Mutating a minibinder against a phage helix-turn-helix protein

An asparagine sits at the heart of this site, hydrogen-bonding to the backbone of a loop in the starting binder while side chains from the binder's first two helices close around it. It belongs to the target, a helix-turn-helix DNA binding domain protein from unclassified Caudoviricetes.

Target sequence: MKSTGETISQTVENLLAIRVSEDRESLAGSTVRKVYTKKLSELADHLGVSDAYLPRKIKAGSWDAKEIDQLADFFEMWPGDFVPGPGDEKME

Starting binder, 64 residues: SISEYVLVAAILMAGSERNRERFRRVLREYGLGVSPEEAVEIFIEKGWLSEEEQREARELLAAA

Folding the sequences together gives this model.
Amino acid sequence: MKSTGETISQTVENLLAIRVSEDRESLAGSTVRKVYTKKLSELADHLGVSDAYLPRKIKAGSWDAKEIDQLADFFEMWPGDFVPGPGDEKME
Amino acid sequence: SISEYVLVAAILMAGSERNRERFRRVLREYGLGVSPEEAVEIFIEKGWLSEEEQREARELLAAA
Repeated sequence: MKSTGETISQTVENLLAIRVSEDRESLAGSTVRKVYTKKLSELADHLGVSDAYLPRKIKAGSWDAKEIDQLADFFEMWPGDFVPGPGDEKME
Repeated sequence: SISEYVLVAAILMAGSERNRERFRRVLREYGLGVSPEEAVEIFIEKGWLSEEEQREARELLAAA
């Protein structure tokens, strides 16, 4: 079972993968890896951290409440949806 | 690691808008934090990968 921080990090990567898929066509000639790196950089900018620091943060799974709010804002989600909890994922 | 995730994303992104919607459904049904290994296995079980994509996915799973 993954820790809460590891789960948040995996969620970030899953949501970034969706963003990469959406933007692939606008980055013509770019590899999937280059597009993903660019999306990491955009998230790093949103969080106010360096491009090098964000991957380390994802690996460590060290997310505080303010950062979770920033993640939720970036991905246009509710903070509660971002953090695993009992049945919070339900829609209609 | 990050490189394993990039390989998973490449397989899922090789699809289309349809595969993006499928991946969103996986996240909705199995959790936002579903592992790359689980996501690929689900796509294989659902029959959402081409034969070529399935071979690439199996190589990724074997390497993990």

The asparagine is target N14. All structures here are models, and every effect on binding is predicted from them, not measured. Each round mutates the template, meaning the best binder so far.

Q: Round 1 makes A14L/R20K/L32E. Binder A14 grazes target R24, binder R20 hydrogen-bonds to target S21, and the binder's loop residue L32 rests on target T11, M77 and D81. How does the variant compare?

A: It ranks far lower, and no reliable complex emerges. A glutamate facing a methionine and an aspartate is plausibly unwelcome, but the mutations cannot be separated.

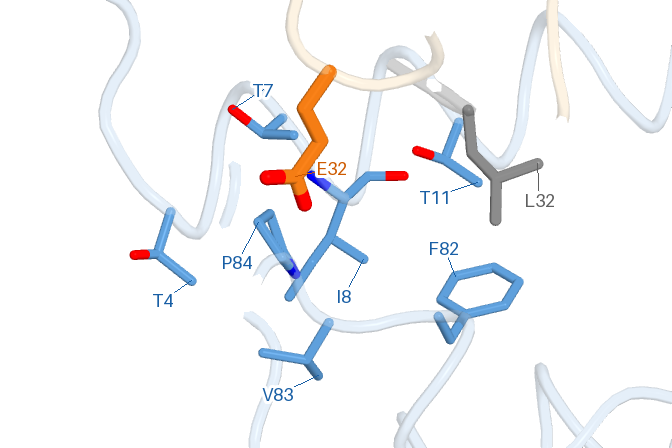
L32E overlaid on the template's pose near target T7, I8, T11 and F82, with the old side chain gray, the new one orange and target residues blue. Here and below, any dashes link polar atoms that lie close in one sampled model; a bond that most other predictions lack is treated as absent in the text.

Q: Round 2 makes I2L/Y5H/R20K. Binder I2 leans on target Y36, binder Y5 on target E13 and N14, and binder R20 bonds to target S21. What happens?

A: The variant underperforms in silico. Binder L2 moves to target E13 and I58, H5 makes no lasting contact, and K20 touches target S21 without hydrogen bonds. Losing both the tyrosine's packing and the arginine's bonds may explain it.

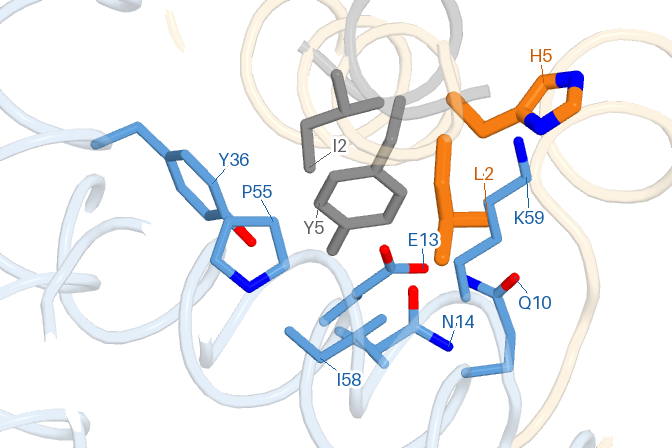
I2L and Y5H near target E13, N14, Y36 and I58.

Q: Round 3 makes F23V/R24K/L32R. In the binder's second helix, F23 covers target N14 and I18, and R24 forms a salt bridge with target E22. Binder L32 lies against target T11 and M77. Where does this rank?

A: Far lower, with no trustworthy pose. Valine probably cannot fill the ring's space, and position 32 may dislike either charge.

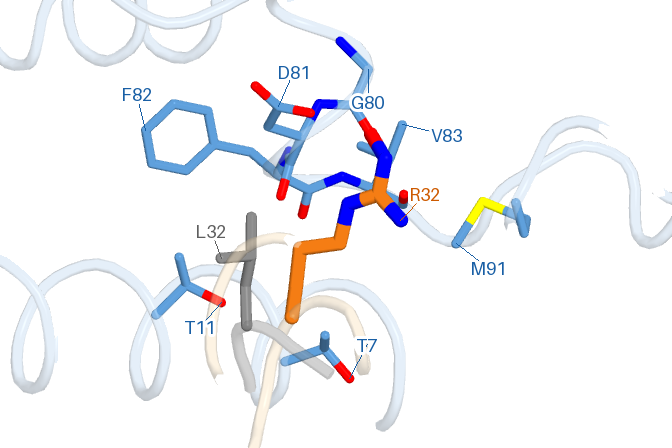
L32R near target T7, T11, D81 and F82.

Q: Round 4 makes I11E/R20Y/L32F. Binder I11 has no stable contact, R20 engages target S21 and E22, and L32 meets target T11, M77 and D81. What is predicted?

A: This is expected to be a much stronger binder, and it becomes the template. Binder F32 additionally reaches target L15, binder Y20 hydrogen-bonds to target E22, and binder E11 lies against target V32. The pose shifts, bringing binder V6 to target E13 and A17, and binder L7 to target R33. Fuller nonpolar packing may help, though no mutation can be credited alone.

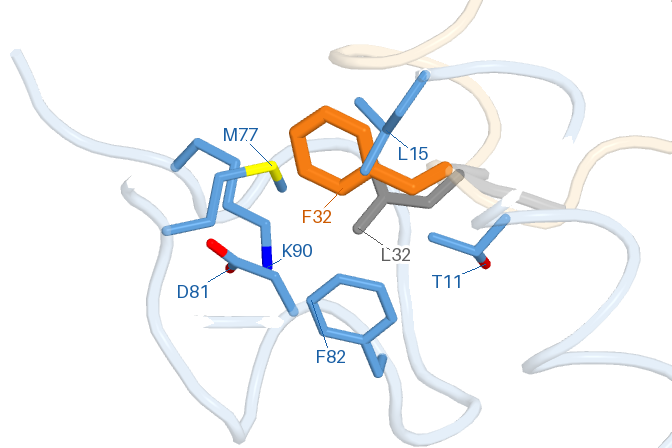
L32F near target T11, L15, M77 and D81.

Q: Round 5 makes A14H/Y20R. Binder A14, in the first helix, now touches target S21 and R24, while binder Y20 bonds to target E22. How does it fare?

A: It ranks worse. Binder H14 meets target R24 and E25, and binder R20 gains a hydrogen bond to target S21 and a salt bridge with target E25. These contacts do not explain the decline. Tyrosine may simply suit the shifted pose better.

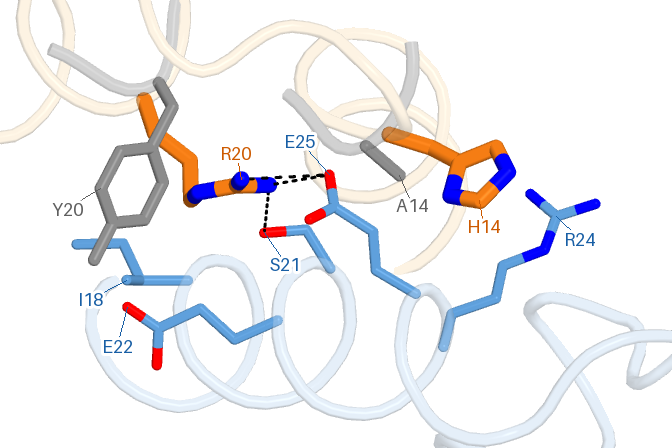
Y20R and A14H near target I18, S21, E22, R24 and E25.

Q: Round 6 makes A10K/E29L/P36A. Binder A10 nestles against target A17 and V20, binder P36 touches target Q10, and binder E29 has no regular partner. What follows?

A: The variant ranks far worse and cannot be docked with confidence. A long, charged lysine probably does not fit where alanine meets small nonpolar residues, though losing the proline could also matter.

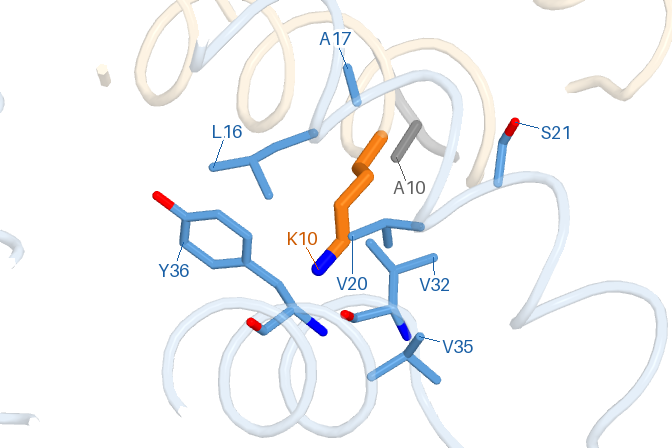
A10K overlaid on the template's pose near target L16, A17, V20 and V32.

Q: Round 7 makes R25E/E45R, in the binder's second and third helices. Neither old residue holds a contact with the target. Does the ranking move?

A: The variant ranks higher and is the new template. Neither new side chain engages the target, so contacts offer no explanation. Net charge is unchanged, but its distribution may matter.

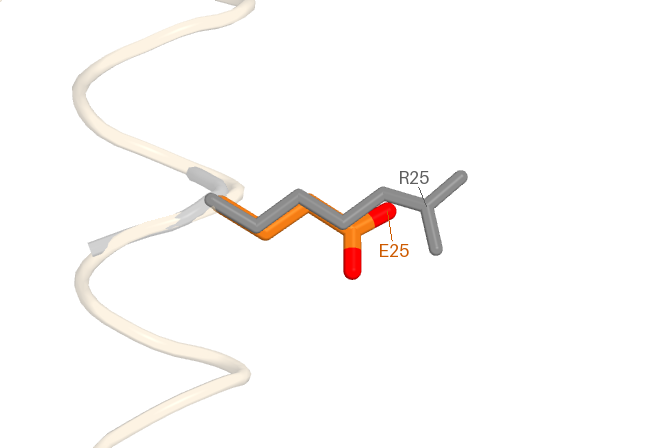
R25E, with no target residue close enough to draw.

Q: Round 8 makes E21R/R28E/E37R, also in the binder's second and third helices and also without steady target contacts. Does the ranking move here?

A: It falls sharply. The new residues stay off the target too. Elsewhere, binder V6 leaves target A17 and binder F32 leaves target D81, while the binder's loop gains backbone bonds to target Q10 and T11. These mixed changes give no clear cause.

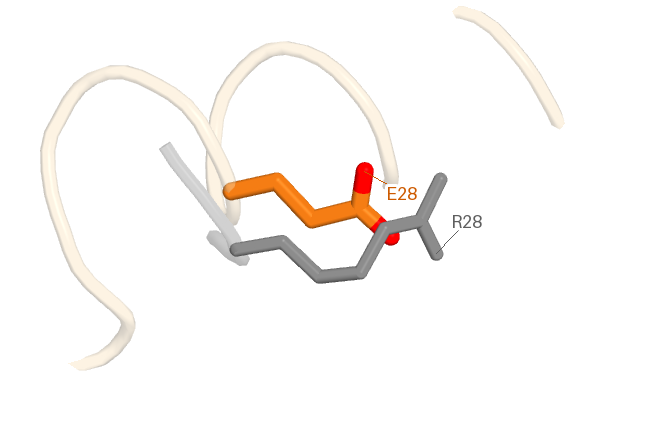
R28E, with no target residue close enough to draw.

Q: Round 9 makes A9I/V26I/R28E. Binder A9 only brushes target A17, and binder V26 and R28 have no consistent partners. What is the result?

A: It ranks about level, so the template stays. None of the new residues holds a target contact. Binder R24 gains target I18, while the binder's first helix loses packing on target A17, V20 and V32, perhaps an even trade.

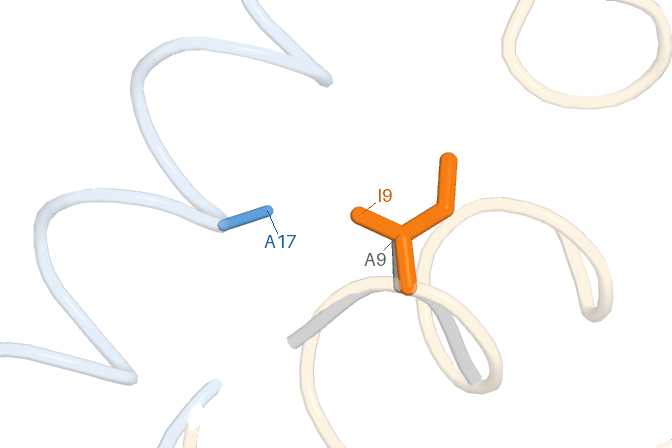
A9I near target A17.

Q: Round 10 makes S3M/L7M/E11D. Binder S3 skims target E13, binder L7 sits against target V32, R33 and Y36, and binder E11 against target V32. How does this compare?

A: It underperforms badly in silico. Binder M3 takes up target Y36, which binder M7 no longer touches, and binder D11 stays on target V32. The salt bridge from binder E4 to target R33 disappears, suggesting that the first helix sits less well.

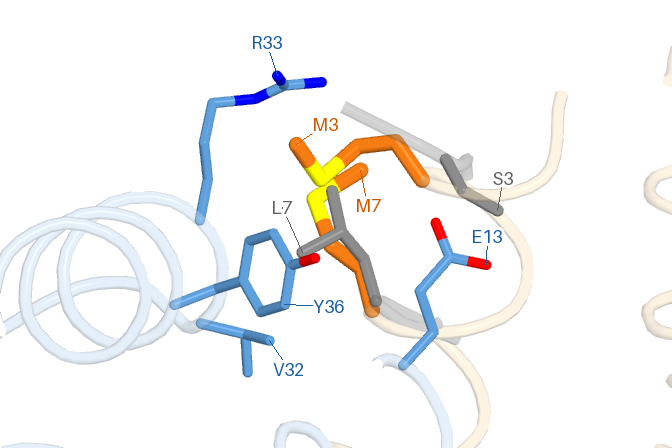
L7M and S3M near target E13, V32, R33 and Y36.

Q: Round 11 makes A9I/V26I/E37R. Binder A9 is at the edge of target A17, while binder V26 and E37 make no lasting contact. What is predicted?

A: The variant outperforms the template in silico and replaces it. The new residues hold no target contacts, and the interface changes as in round 9. That variant had R28E in place of E37R, so E37R probably helps, R28E hurts, or both, for reasons the contacts do not show.

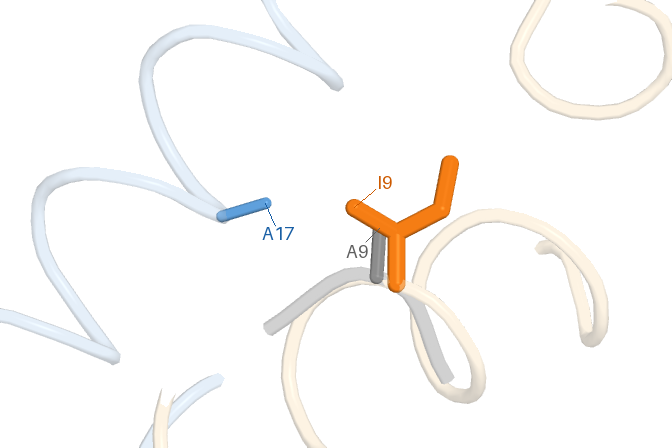
A9I beside target A17.

Q: Round 12 makes E11A/F23L/V34I. Binder E11 touches target V32, binder F23 covers target N14 and I18, and the backbone of binder V34 bonds to target N14. Where does it land?

A: Far lower, without a dependable pose. As in round 3, the ring at position 23 is gone, which suggests it matters, although other mutations accompany it both times.

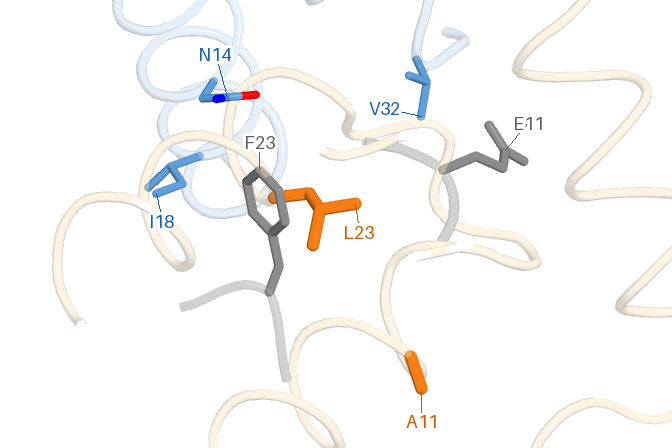
E11A and F23L overlaid on the template's pose near target N14, I18 and V32.

Q: Round 13 makes E4L/L7Q/S35T. Binder E4 pairs with target R33, binder L7 rests on target R33 and Y36, and binder S35 grazes target K2 and Q10. What happens?

A: A much weaker binder is expected. Binder T35 touches target Q10, but L4 and Q7 lose hold of the target, and binder I2 and A10 leave target L40 and A17. Removing the charge pair and the neighboring nonpolar contact probably loosens the first helix.

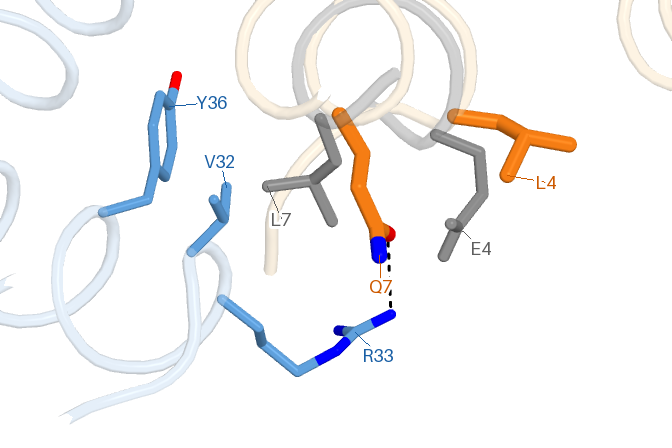
L7Q and E4L near target V32, R33 and Y36.

Q: Round 14 makes S1M/L7F. Binder S1 is just within reach of target P55, and binder L7 lies on target R33 and Y36. How does it rank?

A: Much worse. Binder M1 makes only glancing contacts, and F7 keeps the leucine's partners. Binder A10 leaves target A17, although binder Y20 and L27 gain target I18. The bulkier ring may displace the first helix.

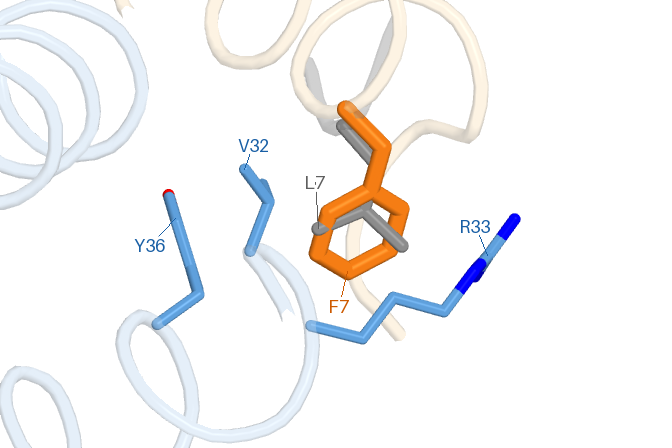
L7F near target V32, R33 and Y36.

Q: Round 15 makes A14G/R24L/S35T. Binder A14 lightly touches target S21, R24, L27 and V32. Binder R24 packs against target I18 and pairs with target E22, and binder S35 skirts target K2 and Q10. What is the outcome?

A: The variant ranks far lower. Binder L24 keeps target I18 but cannot form the salt bridge, G14 remains marginal, and T35 meets target Q10 as binder P36 loses it. The missing charge pair is a likely cost, and glycine may also destabilize the helix.

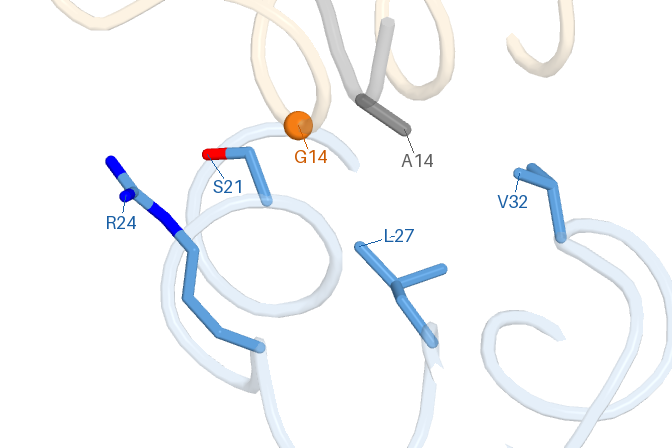
A14G near target S21, R24, L27 and V32.

Q: Round 16 makes A14H/F32L. Binder A14 has only light contacts, while binder F32 rests on target T11, L15 and M77, its backbone bonded to target N14. How does the pair fare?

A: It ranks about the same and is not kept. Binder L32 retains target T11 and the backbone bond but loses target L15 and M77. Binder H14 settles on target L27 and V32, and binder E17 pairs with target R24. These gains may offset the losses, or the ring at position 32 may be dispensable.

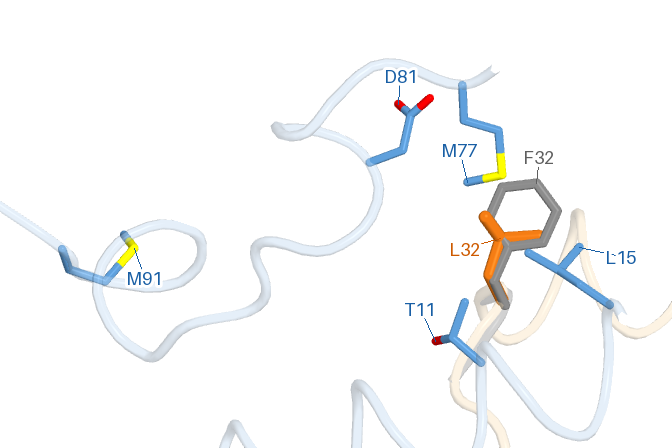
F32L near target T11, L15, M77 and D81.

The best design comes from round 11 and carries A9I/I11E/R20Y/R25E/V26I/L32F/E37R/E45R. It ranks far higher than the start, with a confidently predicted interface.

Final binder: SISEYVLVIAELMAGSERNYERFREILREYGFGVSPREAVEIFIRKGWLSEEEQREARELLAAA

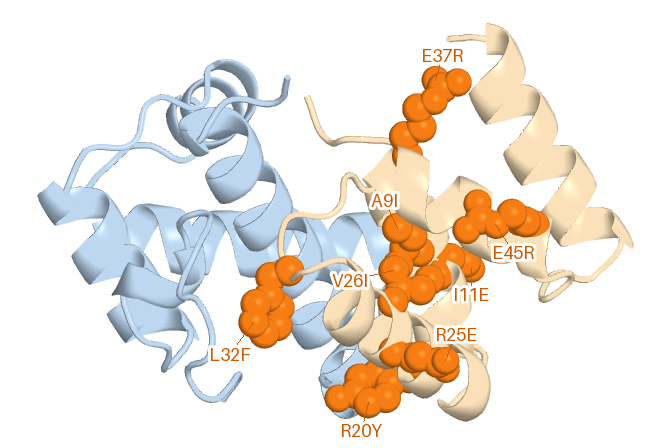
The final complex, with the target pale blue, the binder pale orange and side chains that differ from the start as orange spheres.

Because mutations came in groups, what the predictions favor is a pattern more than a set of isolated effects. Around target N14, they favor backbone hydrogen bonds from binder positions 32 and 34, with F23 and L27 packed alongside. Binder position 32 suits a large nonpolar residue facing target T11, L15 and M77. Target E22 is well served by binder Y20 and R24. In the binder's first helix, the preferred set is E4 pairing with target R33, leucine at 7 against target R33 and Y36, a small A10 against target A17, and E11 beside target V32.

The predictions argue against a charge at binder position 10 or 32, shrinking F23, replacing L7, or removing the salt bridges of E4 and R24. Charge swaps away from the interface move the ranking in both directions, so each needs its own test.